The target is an ApaG domain-containing protein from Methylacidiphilum, and the sequence used here may be a single domain of it.

Target sequence: MPQFLKKIDDVKVIIEHLEFERTKDPSSYYLYVCFYYISIVNLSPQTIVLKGRKWIVTNDLGEKMVIEGMGIVGAYPKLRLGEKFRYSSHHIFSRPSVAEGAYFGIDSEGFPIVVPIPKFSLLIPQQID

The site lies mostly on beta strands. It takes in the stretch from Lys12 to Glu21, the aromatic residues Phe35 and Tyr37, a basic patch at Lys84 and Arg86, and the region from Pro118 to Leu123. The binder is an antibody Fv, numbered sequentially along each chain. Its residues are marked heavy or light, and unmarked residues belong to the target.

Starting Fv: VH: EVQLVESGGGLIQPGGSLRLSCVVSGFDVGTYTMSWIRQAPGKGLEWVSVIKYGGDTYYADSVKGRFTISRDSSQNTLYLQMNSLRAEDTAVYYCARLSKRRDAWGQGTLVTVSS VL: DIQMTQSPSPLSASVGDRVTITCQASQDISNYLNWYQQKPGKAPKLLIHDASSLQAGVPSRFSGSGSGTDFTFTISSLQPEDIATYYCQQDDGYPYTFGGGTKVEIK

Computed backbone of the complex, before any changes:
């Protein structure tokens, strides 16, 4: 975690669902897709604004893919105490992998914050329907 | 082809125990969130339990403490252990993958709790 | 627990009619509401997820709308094969809960 970012303890990231399929795009270099469904819940007394995310996907050969950008599915959620933001998105992969990451944003005083995402495995489906 | 096949239902007296099995083919039972849903004869659907990716479990209040959901990836099978059964547990029990993109359900197994 | 109140409970309509079923949540569930169809003697089938998103292969005569606490399911032109019981279901919070169901019959 960068020394310039405040880790905020009372923002919870819940992985609600993971769903795995084979990609259907014949031009894709990746064979599989993981659809993930996440809830971000602000349990802190501070209002926060989430500004973006960074993901690191590491396969079983140690190769890393970094996905980062502003916004979360095109949104900049402002979360008061007790408010939540739910969304879904996906990771594309070809080998067993681990996804990890963080959201970044600002607290009520405008200081930068980071919200870690729990690690989860990107698993090869046994059979894709 | 995705298939879910429930078994283990039957007639049992109150206070008894049953274990339901759901054999899954066409996907890995361990890679999806899996649920049990029940339907009493002539009544609506009631969600019973879920086991999430990563192993976390949740239960309806009416069964909490009496029922246990589990799975065995080596046999590709979902289980529901039902203890201290009551008459109100009488229902068809469905095994389901409650997916937002493509749900899958078994045909159900009947559990009858009657003296 | 989040209670789901569904109406009407039984419903009779003619082929070609517009059918509307409503579902009300006891608290704000955003758009985390699904619609299932259950034909007699069969397991339920998901038609609509997240209030309005139609499942692949589901006919376009089916639709859903709403957010917060009030949700609507519509069949724009009822067909004989639509005889079924329809359930709303929230997945905003555990335990997941279903509405009481609406049995749709052809008169």
């Amino acid at each position: 975690m960068p020394q310039f970012l405040k880790k905020i303890d009372d923002v919870k990231v819940i992985i609600e669902h993971l769903e795995f399929e084979r990609t259907k795009d014949p031009s894709s270099y990746y064979l599989y897709v993981c659809f993930y469904y996440i809830s971000i819940v602000n349990l802190s007394p501070q209002t926060i604004v989430l500004k973006g995310r960074k993901w690191i996907v590491t396969n079983d050969l140690g190769e890393k893919m970094v996905i980062e950008g502003m916004g979360i599915v095109g949104a900049y959620p402002k979360l008061r105490l007790g408010e939540k933001f739910r969304y879904s998105s996906h990771h594309i992969f070809s080998r067993p992998s681990v996804a990890e990451g963080a959201y970044f944003g600002i607290d009520s005083e405008g200081f930068p914050i980071v919200v870690p995402i729990p690690k989860f495995s990107l698993l090869i489906p046994q059979q894709i329907d | 082809e995705v298939q879910l096949v429930e078994s283990g239902g039957g007639l049992i007296q109150p206070g008894g125990s049953l274990r339901l099995s759901c054999v899954v083919s066409g996907f890995d039972v361990g890679t999806y969130t899996m649920s049990w849903i029940r339907q009493a004869p002539g009544k609506g659907l009631e969600w019973v339990s879920v086991i999430k990716y990563g192993g976390d479990t949740y239960y309806a209040d009416s069964v909490k403490g009496r029922f246990t959901i589990s799975r065995d990836s080596s046999q590709n099978t979902l289980y529901l252990q039902m203890n201290s059964l009551r008459a109100e547990d009488t229902a068809v029990y469905y095994c389901a993958r409650l997916s937002k993109r493509r749900d899958a359900w078994g045909q159900g197994t009947l559990v009858t709790v009657s003296s | 627990d989040i209670q789901m109140t569904q109406s009407p409970s039984p419903l009779s309509a003619s082929v070609g009619d517009r059918v509307t079923i409503t579902c009300q949540a006891s608290q704000d569930i955003s758009n985390y509401l699904n619609w299932y169809q259950q034909k007699p003697g069969k397991a339920p089938k998901l038609l609509i997820h997240d209030a309005s998103s139609l499942q692949a292969g589901v006919p376009s005569r089916f639709s859903g709308s709403g957010s917060g606490t009030d949700f609507t399911f519509t069949i724009s032109s009822l067909q004989p094969e639509d005889i079924a019981t329809y359930y709303c279901q929230q997945d905003d919070g555990y335990p997941y809960t279903f509405g009481g169901g609406t049995k749709v019959e052809i008169k």

All structures and binding outcomes here are computed predictions, and none has been measured. Each design is made from the working design, the best so far, and compared with it.

## Design 1

Against the target, heavy G26T, T31R and S99H make for a worse predicted binder. In the starting Fv, heavy Gly26 and Thr31 in CDR-H1 graze Gln127 and rest on Leu123, respectively, while heavy Ser99 in CDR-H3 hydrogen-bonds to Glu19. All three replacements are larger and may crowd the interface, but the variant cannot be placed reliably enough to tell.

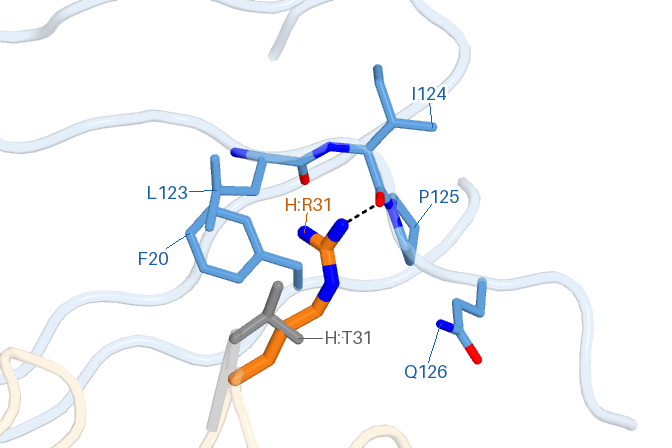
Heavy T31R near Phe20 and Leu123, with the old side chain gray, the new one orange and target residues blue. Each close-up shows one of several predicted models, with close polar atoms joined by dashes; the text counts only contacts that most of the models share.

## Design 2

Predicted affinity after heavy T31I and S99R is reduced. Isoleucine looks compatible with Leu123, and arginine could in principle pair with Glu19. However, arginine is much longer than the serine that already reaches that carboxylate, so complementary charge may not be enough. No dependable pose emerges.

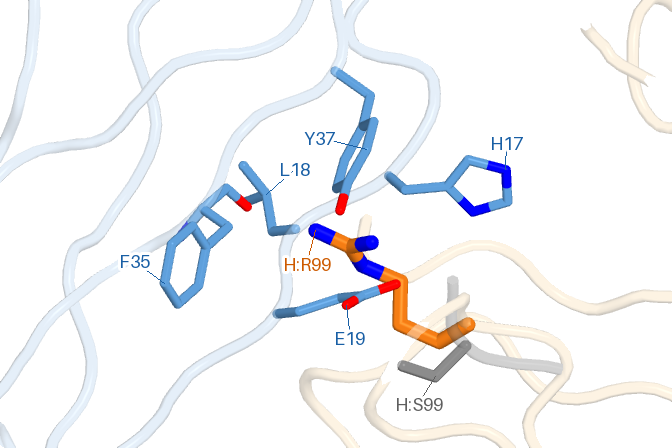
Heavy S99R laid onto the earlier pose, beside His17, Glu19 and Tyr37.

## Design 3

The heavy D28L, T31I and K52N variant is set against the working design, and its modelled binding is inferior. Heavy Asp28 only brushes Gln126, and heavy Thr31 contacts Leu123. Heavy Lys52 in CDR-H2 forms a salt bridge with Glu16 and hydrogen-bonds to its backbone. Asparagine cannot keep the charge pair, but with an uncertain pose the loss cannot be assigned to one substitution.

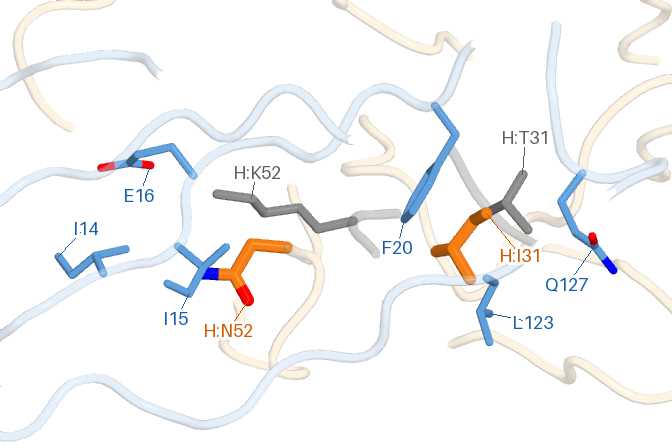
Heavy T31I and K52N with Glu16, Phe20 and Leu123.

## Design 4

Heavy R101L with light Y32L makes for a worse binder in the prediction. Heavy Arg101 in CDR-H3 pairs with Glu21 and lies against Phe35, while light Tyr32 in CDR-L1 rests on Arg86 and hydrogen-bonds to its backbone. Leucine offers neither a charge nor a hydroxyl, which may explain why the variant finds no convincing placement.

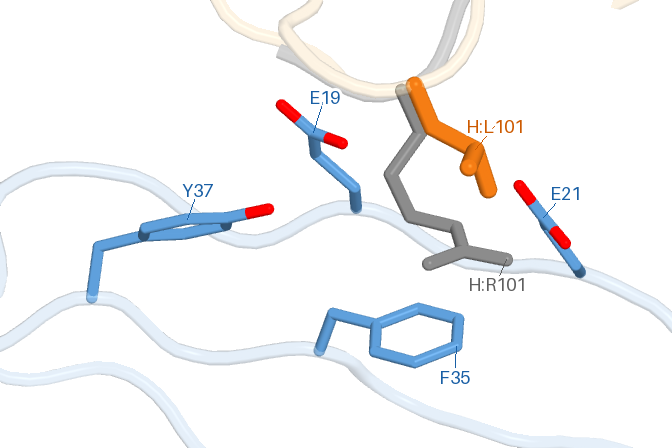
Heavy R101L laid onto the earlier pose, near Glu19, Glu21 and Phe35.

## Design 5

Computed affinity drops after heavy T31S and light D91F. Serine removes a methyl group from the residue touching Leu123. Light Asp91 in CDR-L3 bonds to Arg86 through its own backbone, and phenylalanine puts a bulky ring in place of an acid near that basic residue. Either could matter, and the pose is unresolved.

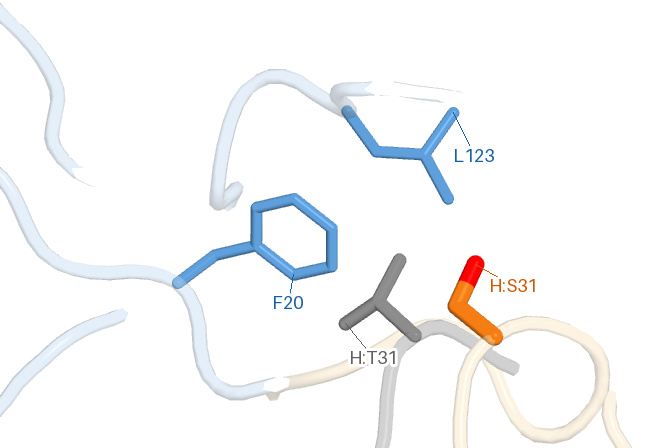
Heavy T31S beside Phe20 and Leu123.

## Design 6

Next to the working design, the variant with heavy K52R, heavy S99R and light Y32N shows inferior predicted binding. Heavy Arg52 keeps a positive charge for Glu16, though in a different shape. Heavy Ser99 again gives up its compact hydroxyl near Glu19, and light Tyr32 loses the ring that lies on Arg86. No trustworthy pose shows what replaces these contacts.

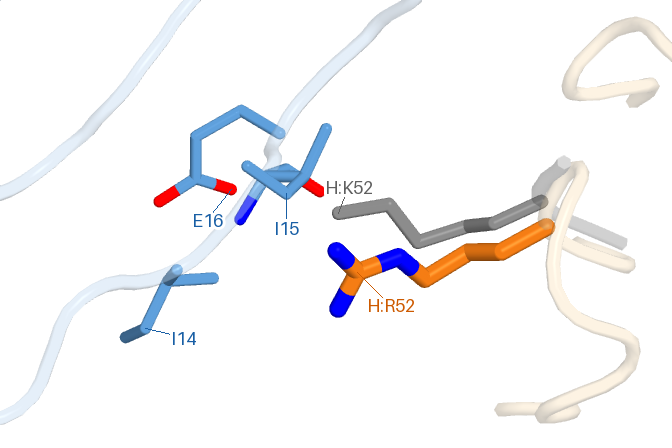
Heavy K52R laid onto the earlier pose, next to Ile14, Ile15 and Glu16.

## Design 7

Heavy S99R and light D92W make for a weaker modelled binder. Light Asp92 in CDR-L3 forms salt bridges with Lys84 and Arg86, which tryptophan cannot do. The pose is again uncertain. Every design with heavy Arg99 has fared worse, though always alongside other substitutions.

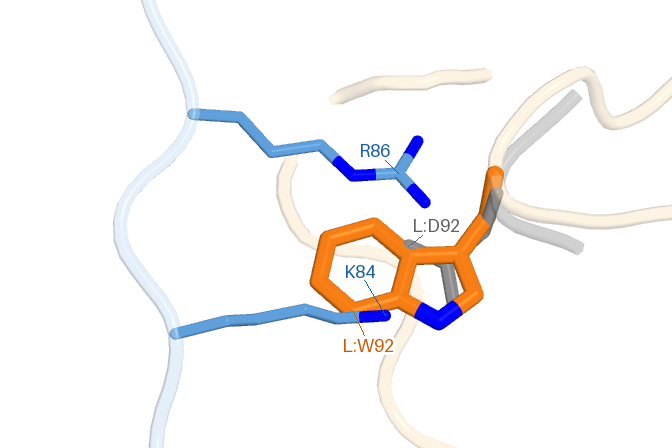
Light D92W laid onto the earlier pose, facing Lys84 and Arg86.

## Design 8

After heavy G26P, F27N and Y32V, expected affinity is reduced. These CDR-H1 positions make only glancing contacts, the first two with Gln127 and Gln126, and heavy Tyr32 with Leu18, Glu19 and Phe20. Adding proline while removing two aromatic rings could reshape the loop, but the model gives no reliable complex to check.

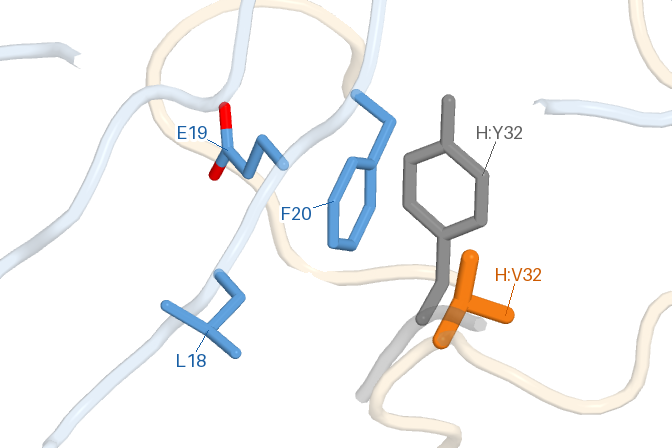
Heavy Y32V laid onto the earlier pose, near Leu18, Glu19 and Phe20.

## Design 9

The variant with heavy D28E and light Y96V is predicted to bind less well than the working design. Heavy Asp28 skims Gln126, and light Tyr96 in CDR-L3 skims His17. Such marginal contacts do not explain the result, and the new pose is undetermined.

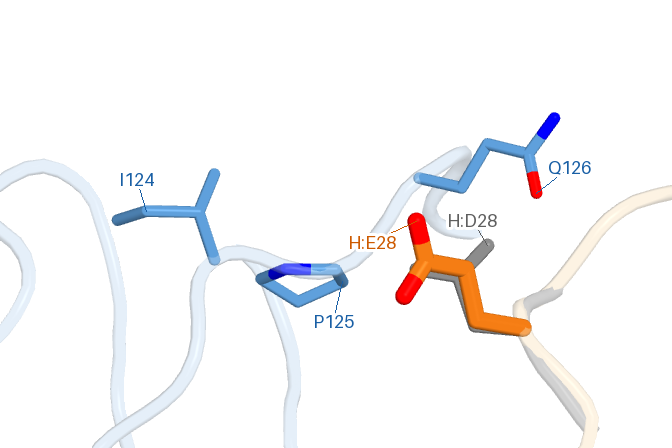
Heavy D28E laid onto the earlier pose, near Ile124, Pro125 and Gln126.

## Design 10

Heavy K100I and D103A, both in CDR-H3, make for a poorer predicted binder. Heavy Lys100 lies against His17 and Tyr37, and its backbone bonds to Glu19. Heavy Asp103 has no lasting target contact, although an acid at the base of this loop often supports its shape. The variant has no well-defined pose, and the starting Fv remains the working design.

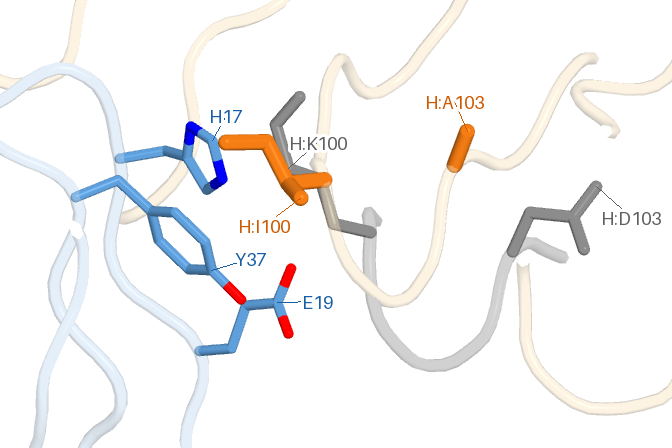
Heavy K100I and D103A with His17, Glu19 and Tyr37.

## Design 11

Predicted affinity after heavy Y32N, G54E and K100I is improved, and all three enter the working design. Heavy Ile100 keeps the packing on Tyr37, a good partner for a nonpolar side chain, but drops the contacts with His17 and Glu19. Heavy Asn32 touches the target only lightly, and heavy Glu54 in CDR-H2 has no persistent contact.

The pose shifts, bringing heavy Asp28 onto Pro125 and heavy Tyr53 onto His17, while heavy Lys52 loses its salt bridge to Glu16. The gain may come from this repositioning. K100I also appears in design 10, so its companions evidently matter.

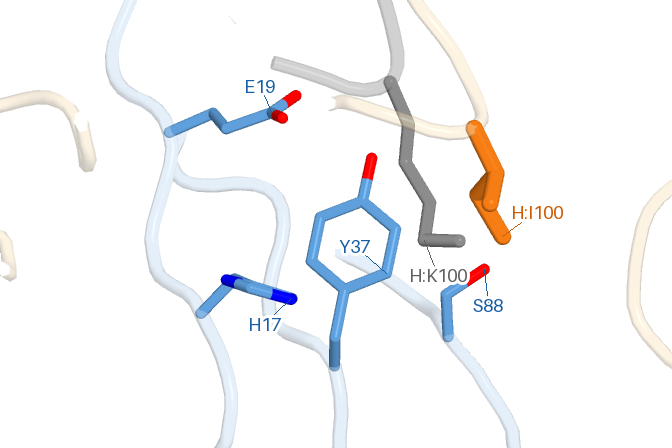
Heavy K100I among His17, Glu19, Tyr37 and Ser88.

## Design 12

The variant with heavy D28N and light D50G is about level with the working design in modelled binding, and is not kept. Heavy Asn28 preserves the packing on Pro125 and Gln126 and the bond to the Gln126 backbone, so these contacts seem not to need a charge. Light Gly50 in CDR-L2 gives up a salt bridge to Arg86. That bridge may be dispensable, unless the two substitutions offset each other.

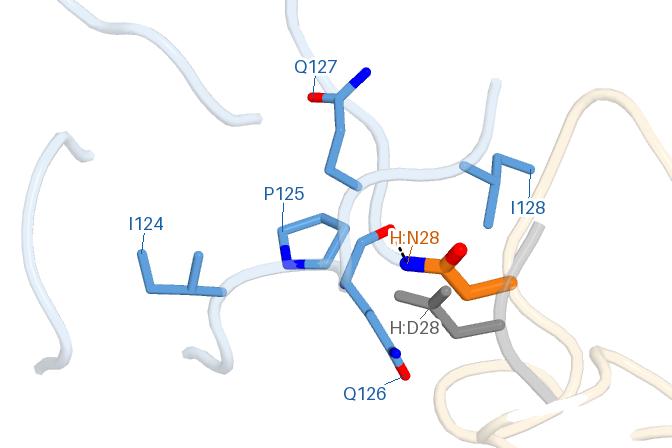
Heavy D28N beside Pro125, Gln126 and Gln127.

## Design 13

Heavy T33L and D56E make for a better predicted binder, and both are carried forward. Where heavy Thr33 in CDR-H1 barely reaches His17, the longer leucine packs against it. Position 56 in heavy CDR-H2 has no stable contact before or after. Heavy Thr31 also gains a backbone-to-backbone bond with Phe20, and heavy Arg101 a bond to Ser88. Closer packing on His17 is a plausible cause, though it is not tested alone.

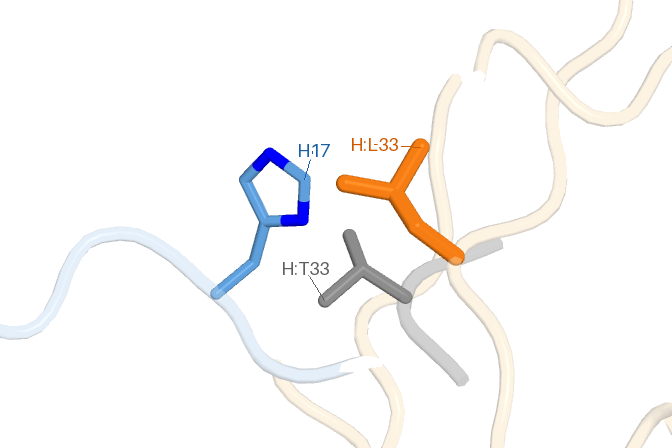
Heavy T33L next to His17.

## Design 14

Computed affinity after heavy K52N and light N31K is greatly improved, and both join the working design. Heavy Lys52, by now bonded only to the Glu16 backbone, gives way to an asparagine that hydrogen-bonds to Glu16 and packs on it. Light position 31 in CDR-L1 makes no steady contact in either form.

The pose moves again. Heavy Thr31 now packs on Leu18 and bonds to its backbone, while heavy Asp28 loses its bonds to Gln126 and its packing on Pro125. The shorter residue at heavy 52 may let the loops settle along the target strand. Design 3 also contains K52N, but with different partners and in a background where the lysine still has its salt bridge.

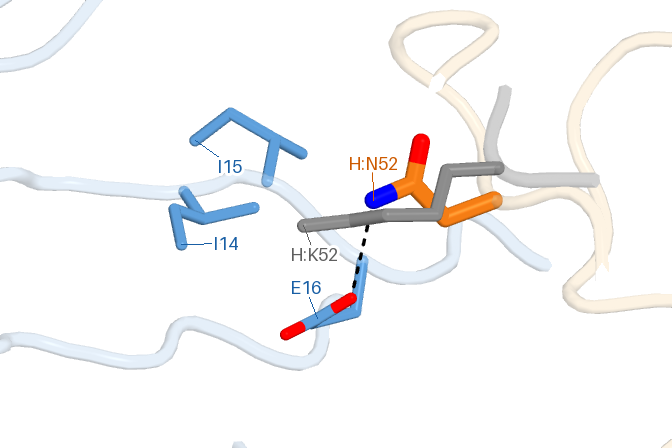
Heavy K52N near Ile14, Ile15 and Glu16, with the old binder laid onto the new pose.

## Design 15

Set against the working design, the heavy T31H and E54Y variant has inferior predicted binding and is dropped. Heavy His31 keeps the backbone pairing with Leu18 and adds packing on Leu123, but loses threonine's additional bond to the Leu18 backbone. Heavy Glu54 by now packs on Ile14 and Ile15. Tyrosine retains the Ile14 contact and the bond to the Ile15 backbone, but no longer packs on Ile15.

New hydrogen bonds form elsewhere, yet heavy Leu33 leaves His17, and heavy Tyr53 loses its contact with Phe120 and its backbone pairing with Glu16. The two rings may disturb a close fit along the strand.

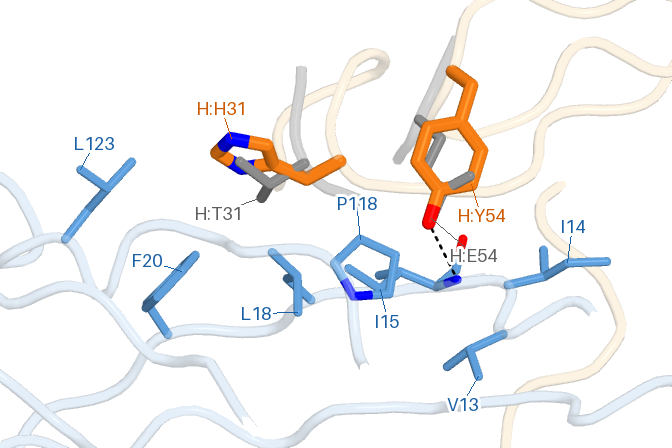
Heavy T31H and E54Y with Ile14, Ile15, Leu18, Phe20 and Leu123.

## The resulting Fv

Design 14 is the best overall, with a confidently modelled interface and far better predicted binding than the start. It carries heavy Y32N, T33L, K52N, G54E, D56E and K100I, plus light N31K.

Final Fv: VH: EVQLVESGGGLIQPGGSLRLSCVVSGFDVGTNLMSWIRQAPGKGLEWVSVINYEGETYYADSVKGRFTISRDSSQNTLYLQMNSLRAEDTAVYYCARLSIRRDAWGQGTLVTVSS VL: DIQMTQSPSPLSASVGDRVTITCQASQDISKYLNWYQQKPGKAPKLLIHDASSLQAGVPSRFSGSGSGTDFTFTISSLQPEDIATYYCQQDDGYPYTFGGGTKVEIK

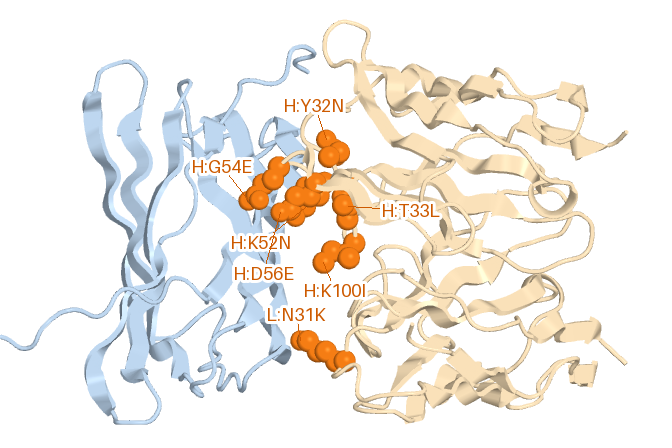
The final complex, with the target pale blue, the binder pale orange and side chains that differ from the start as orange spheres.

## What the target wants

The predictions favor heavy loops that lie close along the strand from Ile14 to Phe20 and bond to its backbone. Small polar residues suit this role: heavy Thr31 and Asn32 at Leu18, and heavy Asn52 at Glu16. Packing comes from heavy Leu33 on His17, heavy Tyr53 on Ile15, Leu18 and Phe120, heavy Glu54 on Ile14 and Ile15, and heavy Ile100 on Tyr37.

Around this core, the favored design matches charges. Heavy Arg97 and Arg101 meet Glu19, with Arg101 also reaching Glu21, and heavy Glu56 pairs with Lys12. Heavy Ser99 supplies a short hydrogen-bonding side chain for Glu19 and Tyr37. Light Tyr32, Asp91 and Asp92 cover Lys84 and Arg86, while the charge at light 50 appears less important.

The predictions argue against bulky residues at heavy 31 and 99, against replacing heavy Arg101 or light Tyr32 with leucine, and against aromatic residues in place of the light CDR-L3 acids. Every substitution is tested in combination, so these preferences are inferences that may change with the pose.